The starting design is an antibody Fv against glutaredoxin from Chlorovirus. Every structure and binding change described here is a computed prediction, not a measurement.

Target: MSFKLFVRPGCPYSTKAKRELTKHGKKYISVSCKDVDDLKAKLKEHKLRIPKVLTFPRVYNGSRLIGGCDDLVKHLRK

Starting design: VH: QVQLVQSGAEVKKPGSSVKVSCKASGGIFSIDDINWVRQAPGQGLEWMGGIDLESGAANYAQKFQGRVTITADKSTSTAYMELSSLRSEDTAVYYCARWGEDGDRILFGMLVWGQGTTVTVSS VL: QSVLTQPPSASGTPGQRVTISCSGSSSLSSNSLINWYQQLPGTAPKLLIYDNNYRLSGVPDRFSGSKSGTSASLAISGLQSEDEADYYCAAWVYSLSRTVFGGGIKLTVL

Structure prediction before any mutation:
Amino acid sequence: MSFKLFVRPGCPYSTKAKRELTKHGKKYISVSCKDVDDLKAKLKEHKLRIPKVLTFPRVYNGSRLIGGCDDLVKHLRK
Amino acid sequence: QVQLVQSGAEVKKPGSSVKVSCKASGGIFSIDDINWVRQAPGQGLEWMGGIDLESGAANYAQKFQGRVTITADKSTSTAYMELSSLRSEDTAVYYCARWGEDGDRILFGMLVWGQGTTVTVSS
Amino acid sequence: QSVLTQPPSASGTPGQRVTISCSGSSSLSSNSLINWYQQLPGTAPKLLIYDNNYRLSGVPDRFSGSKSGTSASLAISGLQSEDEADYYCAAWVYSLSRTVFGGGIKLTVL
Repeated sequence: MSFKLFVRPGCPYSTKAKRELTKHGKKYISVSCKDVDDLKAKLKEHKLRIPKVLTFPRVYNGSRLIGGCDDLVKHLRK
Repeated sequence: QVQLVQSGAEVKKPGSSVKVSCKASGGIFSIDDINWVRQAPGQGLEWMGGIDLESGAANYAQKFQGRVTITADKSTSTAYMELSSLRSEDTAVYYCARWGEDGDRILFGMLVWGQGTTVTVSS
Repeated sequence: QSVLTQPPSASGTPGQRVTISCSGSSSLSSNSLINWYQQLPGTAPKLLIYDNNYRLSGVPDRFSGSKSGTSASLAISGLQSEDEADYYCAAWVYSLSRTVFGGGIKLTVL
């Protein structure tokens, strides 16, 4: 279990991130957030560093910040 | 392919509430969001909010915050939008819509739309 | 005021090229992806162009999209009578965490 996605309901980039991971056969945990304050709280709950960029999705591989949806796509390409 | 089928037209009095259903058939319910978009007569499209079907968490446009509640029932593959304290300006066609794919390409557009539900608010 | 602004109407004659505009306010990131919807009277909106310039499969190639900075355009070449419809641009607005539609533009084919 390595990917964690912090997502926002109705965000198309959050949905794309989920679909890209599924397409590449990667397991993930998805954490829905109500807003940026909730994102910060849930990152702390998951023992993850709060990133400089607080937009959705935020994608982690283990404790490593990957970034957003575009960063995930680049990461999955190798 | 996935279809979205909405509940029928409704006539409501001012001050009441309306709850519109959106049943997904075919496909996988759990990954996608359901969006709610309305259109008043002669007016443009207006995003009301969306729900993450995986978690059941919703996001609302600020204009509707406090009056709209979006929920989902995974067991029936149905999303709901409830709008309270109805006014005449809430007369509109209400659509549900979801993201989609174009072949292998994942896209950022609302590909699948329900047929729309007309809600008329009159005294 | 509006995050996405469209003129209220446009017109053209059959066979001509028409360009439909969509201007983003400062709230729209230059990296935002614009989608275009066609809406015929009495029907649900239909996705035409996604992610700025990709045509949905089955949409005629006379429809094309482009984006420069926060401004986007839908071009229709070889205009046909069935292209008479309302056209909406839309985007997810990062700073507002919501989807926004433009006001829509009524295209009349004369």

Binder residues carry H: or L: for the heavy or light chain, each numbered sequentially; target residues have no prefix. The Fv sits over the target's R8–C11 loop and the following helix. L:W92 lies along R8 through Y13, H:W99, H:I106 and H:F108 rest on the helix, and heavy-chain acids pair with K18 and R19. This design is the first incumbent, the best so far, on which variants are built.

## Variant 1

Would L:W92V disrupt binding? Yes, predicted binding is severely disrupted. The CDR-L3 tryptophan touches R8, G10, C11, P12 and Y13, and valine is probably too small to cover that stretch. No reliable pose emerges.

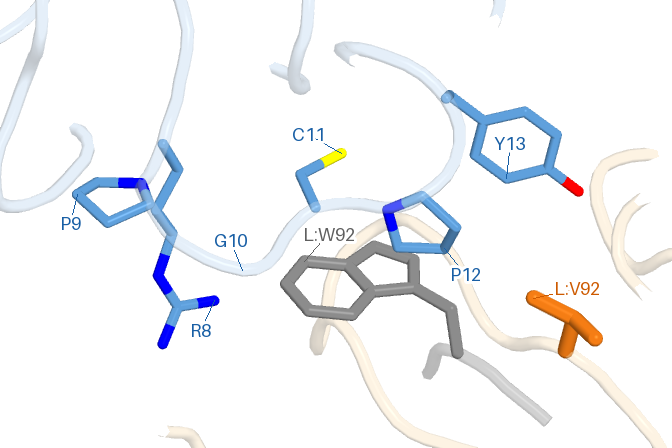
L:W92V beside target R8 through Y13, with the old side chain gray, the new one orange and target residues blue. Dashes in these pictures mark polar contacts in a single prediction; the text counts only contacts that most of the models share.

## Variant 2

True or false: relative to the incumbent, L:L33M would favor binding. False; predicted binding is about the same. Both residues lie against Y13 and hydrogen-bond to it through the CDR-L1 backbone, so methionine appears to add nothing. Leucine stays.

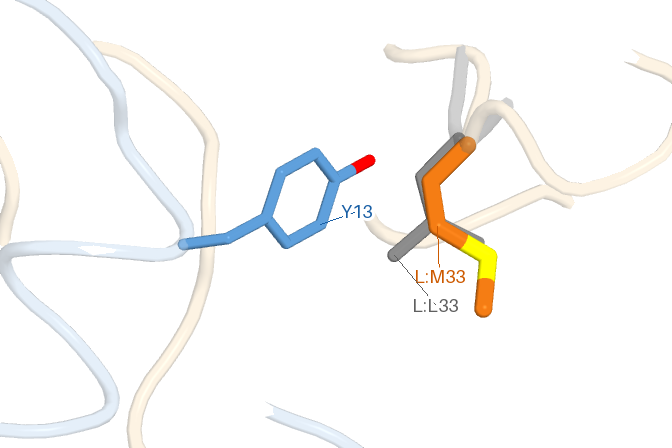
L:L33M beside target Y13.

## Variant 3

Would you expect H:D52M/H:E54S to loosen the binder's hold? Yes, the modelled hold loosens. In the incumbent, both CDR-H2 acids form salt bridges with K18, and H:D52 also touches P9 and hydrogen-bonds to S32. Removing both charges plausibly leaves K18 without a partner, but the pose is uncertain and neither swap is tested alone.

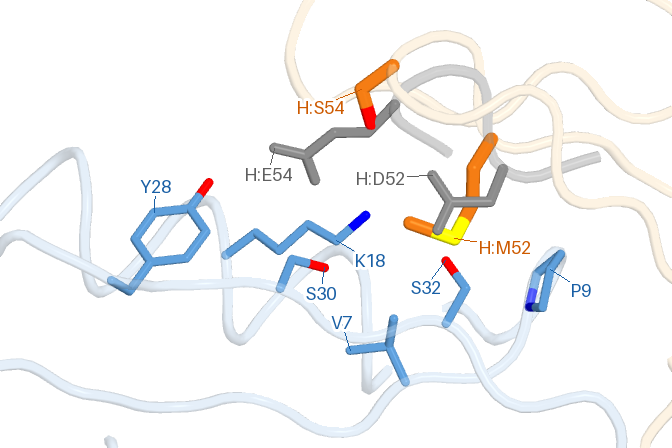
H:D52M/H:E54S near target P9, K18, Y28 and S32.

## Variant 4

How does predicted affinity change with L:W92Y? It holds roughly steady, so tryptophan stays. Tyrosine keeps C11, P12 and Y13 but gives up R8 and G10. Elsewhere, L:Y94 gains a hydrogen bond to the F56 backbone, while the H:N59–R8 and L:L33–Y13 hydrogen bonds and H:D33's packing on G10 disappear. An aromatic ring with a polar group seems an adequate substitute.

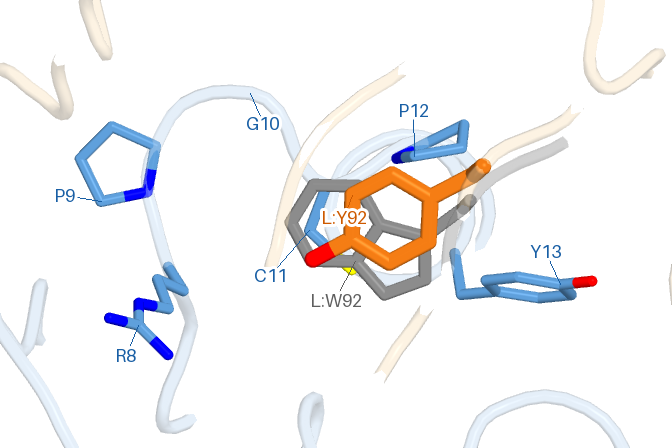
L:W92Y beside target R8 through Y13.

## Variant 5

Does H:E54G improve binding, or is it a liability? Neither; it is predicted to be neutral and is not kept. Glycine loses the K18 salt bridge and makes no lasting contact. That bridge appears dispensable, perhaps because H:D52 also pairs with K18, which casts suspicion on H:D52M in variant 3.

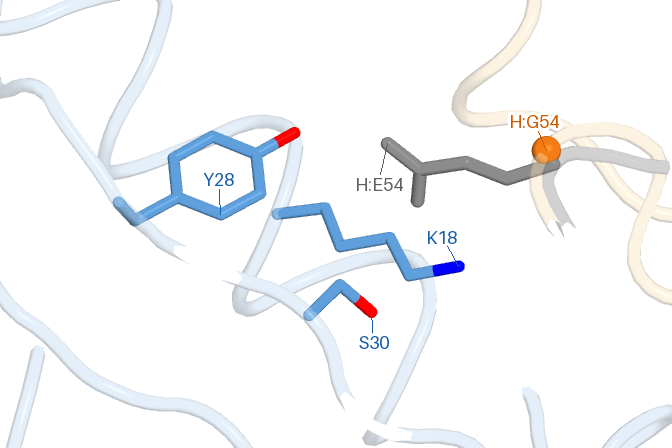
H:E54G near target K18, Y28 and S30.

## Variant 6

Is L:W92L an improvement over the incumbent? No, it is a large predicted step backward. Tryptophan's broad contact from R8 to Y13 gives way to a complex that cannot be placed reliably. Leucine is larger than valine yet also fares badly, suggesting that an aliphatic group cannot replace the flat ring.

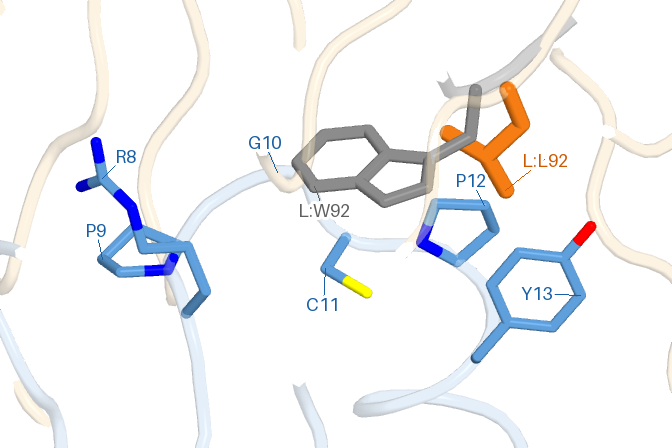
L:W92L, laid onto the earlier design's pose, beside target R8 through Y13.

## Variant 7

Would H:A58D/L:W92F disrupt binding? Yes, the predicted disruption is severe, with no dependable pose. H:A58 in CDR-H2 only grazes P9, whereas L:W92 spans the loop and the start of the helix. Phenylalanine may lack a polar group that tryptophan and tyrosine supply, or aspartate may be unwelcome near P9; the pair cannot distinguish these explanations.

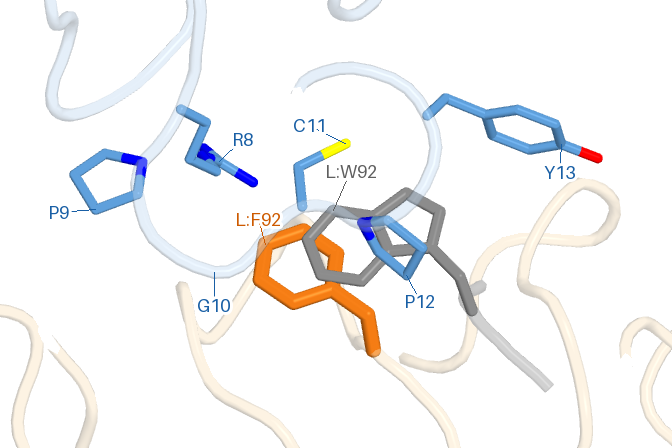
The L:W92F swap beside target R8 through Y13.

## Variant 8

True or false: relative to the incumbent, H:W99Y would favor binding. True, predicted binding improves. This CDR-H3 position still rests on P12 and T15, and tyrosine adds a hydrogen bond to the G10 backbone, a likely source of the gain. H:E54 also settles against K18, while the H:G100 backbone loses its bond to R19. The variant becomes the incumbent.

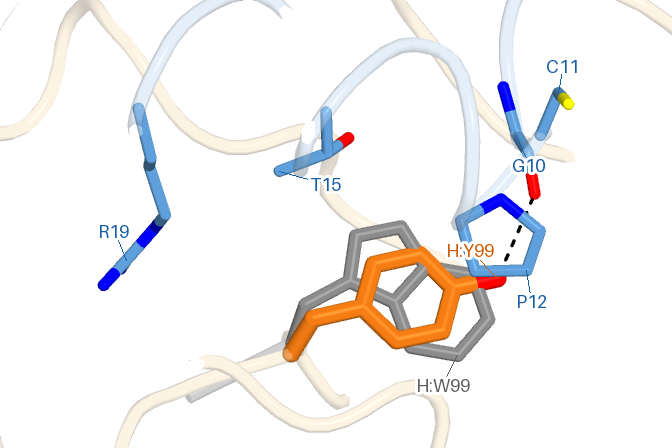
H:W99Y near target G10, P12, T15 and R19.

## Variant 9

Would you expect H:E54Y to loosen the hold? No, the modelled hold is essentially unchanged. Glutamate's packing and salt bridge with K18 and its hydrogen bond to Y28 are traded for contact with S30. H:D33 picks up a salt bridge to K18, which may compensate. Glutamate stays.

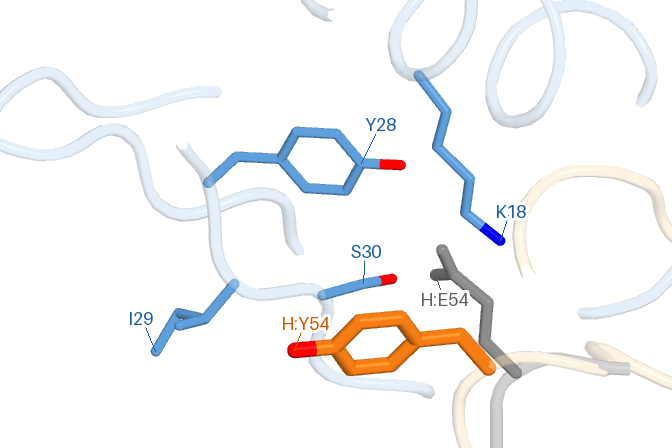
H:E54Y near target K18, Y28 and S30.

## Variant 10

How does predicted affinity change with H:D33Q/H:Y99W? It falls sharply, and the pose becomes uncertain. In the incumbent, H:D33 of CDR-H1 sits against G10, and both it and H:Y99 hydrogen-bond to that residue's backbone. Restoring tryptophan alone would merely recreate the starting design, so the longer, uncharged glutamine probably adds harm of its own.

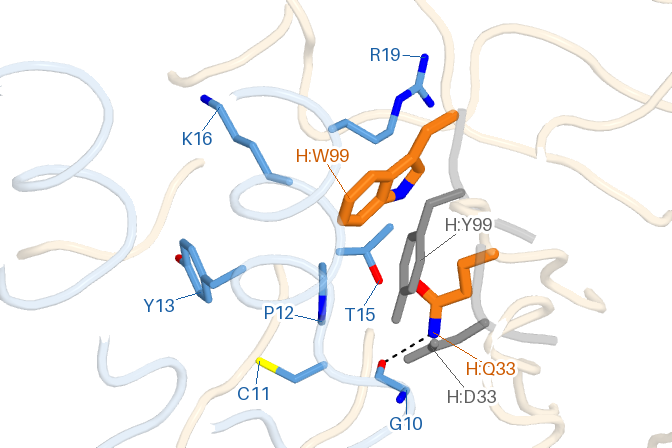
H:D33Q/H:Y99W near target G10, P12, T15 and R19.

## Variant 11

Does H:G50R/H:G100W improve binding, or is it a liability? It is predicted to be a serious liability. H:G50 in CDR-H2 just brushes P9, as H:G100 in CDR-H3 does R19. No trustworthy pose results; either site may lack room for a bulky side chain.

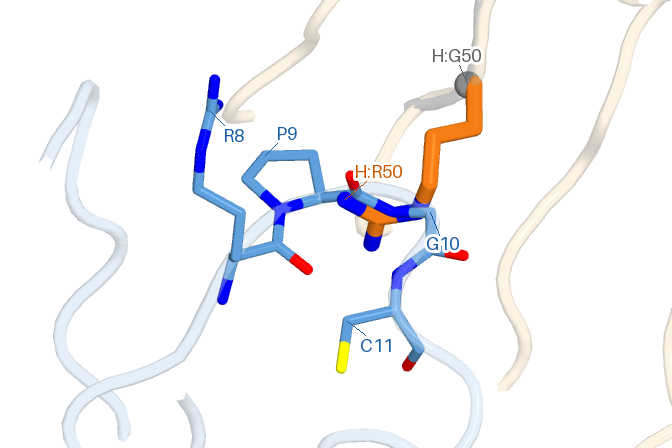
The H:G50R swap, laid onto the earlier design's pose, beside target R8 through C11.

## Variant 12

Is L:Y94F an improvement over the incumbent? Yes, it is a predicted improvement and is carried forward. The CDR-L3 ring still lies against Y13 but no longer hydrogen-bonds to it. The hydroxyl seems unnecessary, though the contacts do not explain why removing it helps.

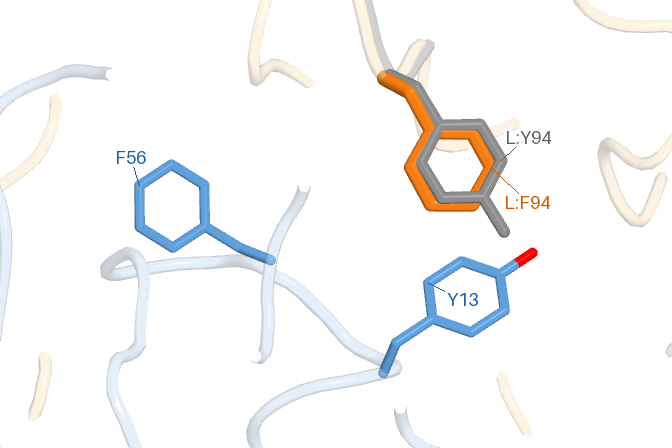
L:Y94F near target Y13 and F56.

## Variant 13

Would H:N59I disrupt binding? Yes, predicted binding suffers greatly. The CDR-H2 asparagine touches P9 and hydrogen-bonds to R8 and the P9 backbone. Isoleucine touches both residues, but its side chain cannot make those bonds, probably the main cost. The H:E54–Y28 and L:L33–Y13 hydrogen bonds also vanish, although the L:S97 backbone gains one to R8.

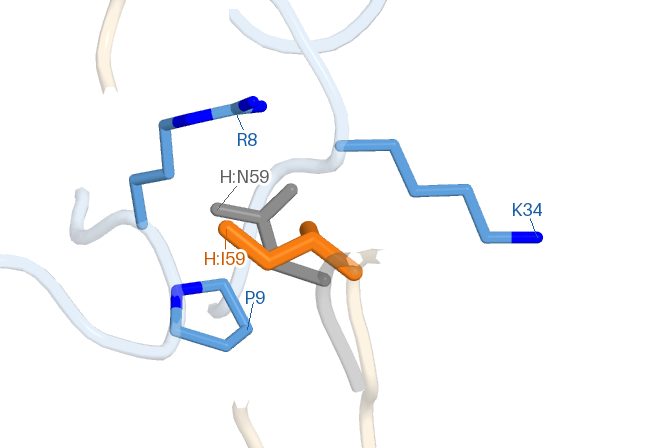
H:N59I near target R8, P9 and K34.

## Variant 14

True or false: relative to the incumbent, L:S97R would favor binding. False; it is predicted to disfavor binding strongly. The CDR-L3 serine rests against R8, whereas arginine contacts F56 instead. Repulsion between the two arginines is a plausible cause.

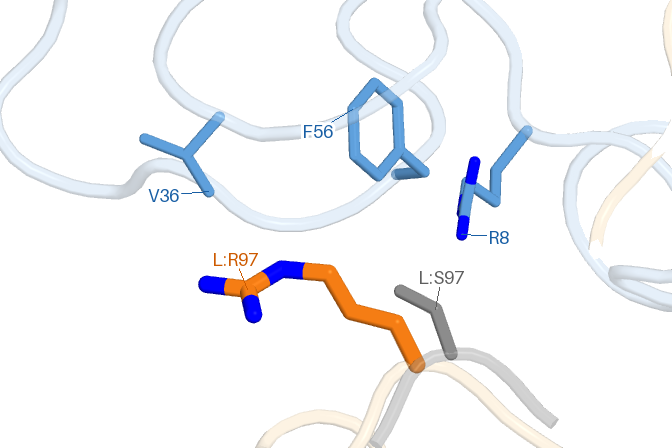
L:S97R near target R8, V36 and F56.

## Variant 15

Would you expect H:F108T/L:S97D to loosen the hold? No, the modelled hold tightens greatly, and both swaps are kept. Aspartate retains serine's contact with R8, adds a salt bridge to it and reaches F56. In CDR-H3, threonine keeps P12 and Y13 but loses K16. L:F94 gains contact with T55, while H:D52 and H:S55 lose their hydrogen bonds to S32. Charge pairing with R8 would fit variant 14 too, but neither swap can be credited separately.

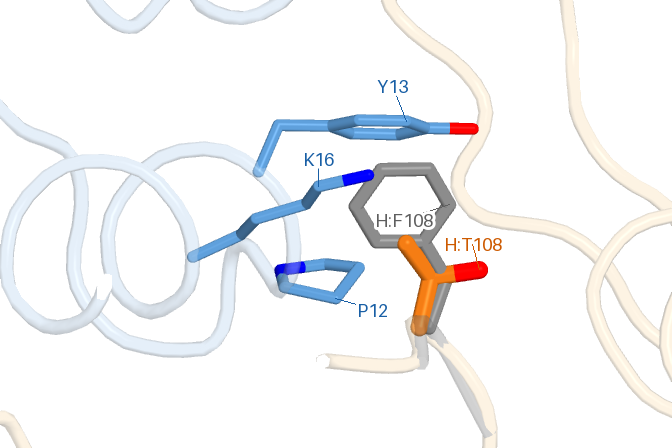
The H:F108T swap near target P12, Y13 and K16.

## What the target wants

The best design carries H:W99Y/H:F108T/L:Y94F/L:S97D and is predicted to bind far better than the start, with a confidently modelled interface.

Final design: VH: QVQLVQSGAEVKKPGSSVKVSCKASGGIFSIDDINWVRQAPGQGLEWMGGIDLESGAANYAQKFQGRVTITADKSTSTAYMELSSLRSEDTAVYYCARYGEDGDRILTGMLVWGQGTTVTVSS VL: QSVLTQPPSASGTPGQRVTISCSGSSSLSSNSLINWYQQLPGTAPKLLIYDNNYRLSGVPDRFSGSKSGTSASLAISGLQSEDEADYYCAAWVFSLDRTVFGGGIKLTVL

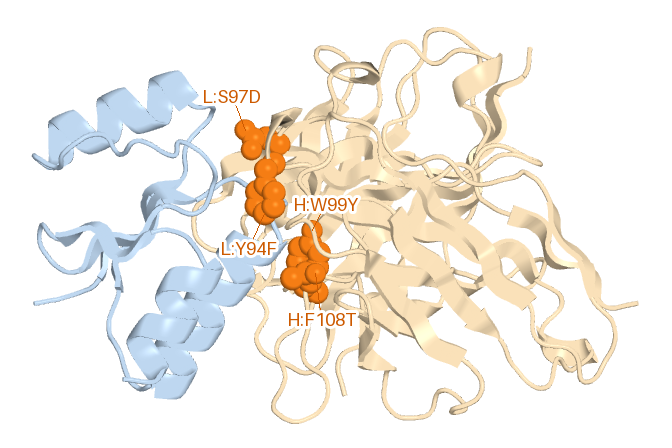
The final complex, with the target pale blue, the binder pale orange and side chains that differ from the start as orange spheres.

The predictions favor polar partners for the target's loop: H:N59 for R8 and the P9 backbone, and H:D33 and H:Y99 for the G10 backbone. Around P12 and Y13 they favor aromatic rings, with tryptophan or tyrosine at L:92 and phenylalanine at L:94, although threonine serves at H:108 alongside L:D97. Acids meet the surrounding positive charges, L:D97 at R8, H:D52 at K18, and H:D32 and H:E101 at R19, while H:I106 packs along the helix.

H:54 tolerates glycine or tyrosine, and L:33 methionine. The predictions argue against aliphatic residues at L:92, losing the hydrogen bonds at H:59, a positive charge at L:97, removing both CDR-H2 acids, or enlarging H:G50 and H:G100 together.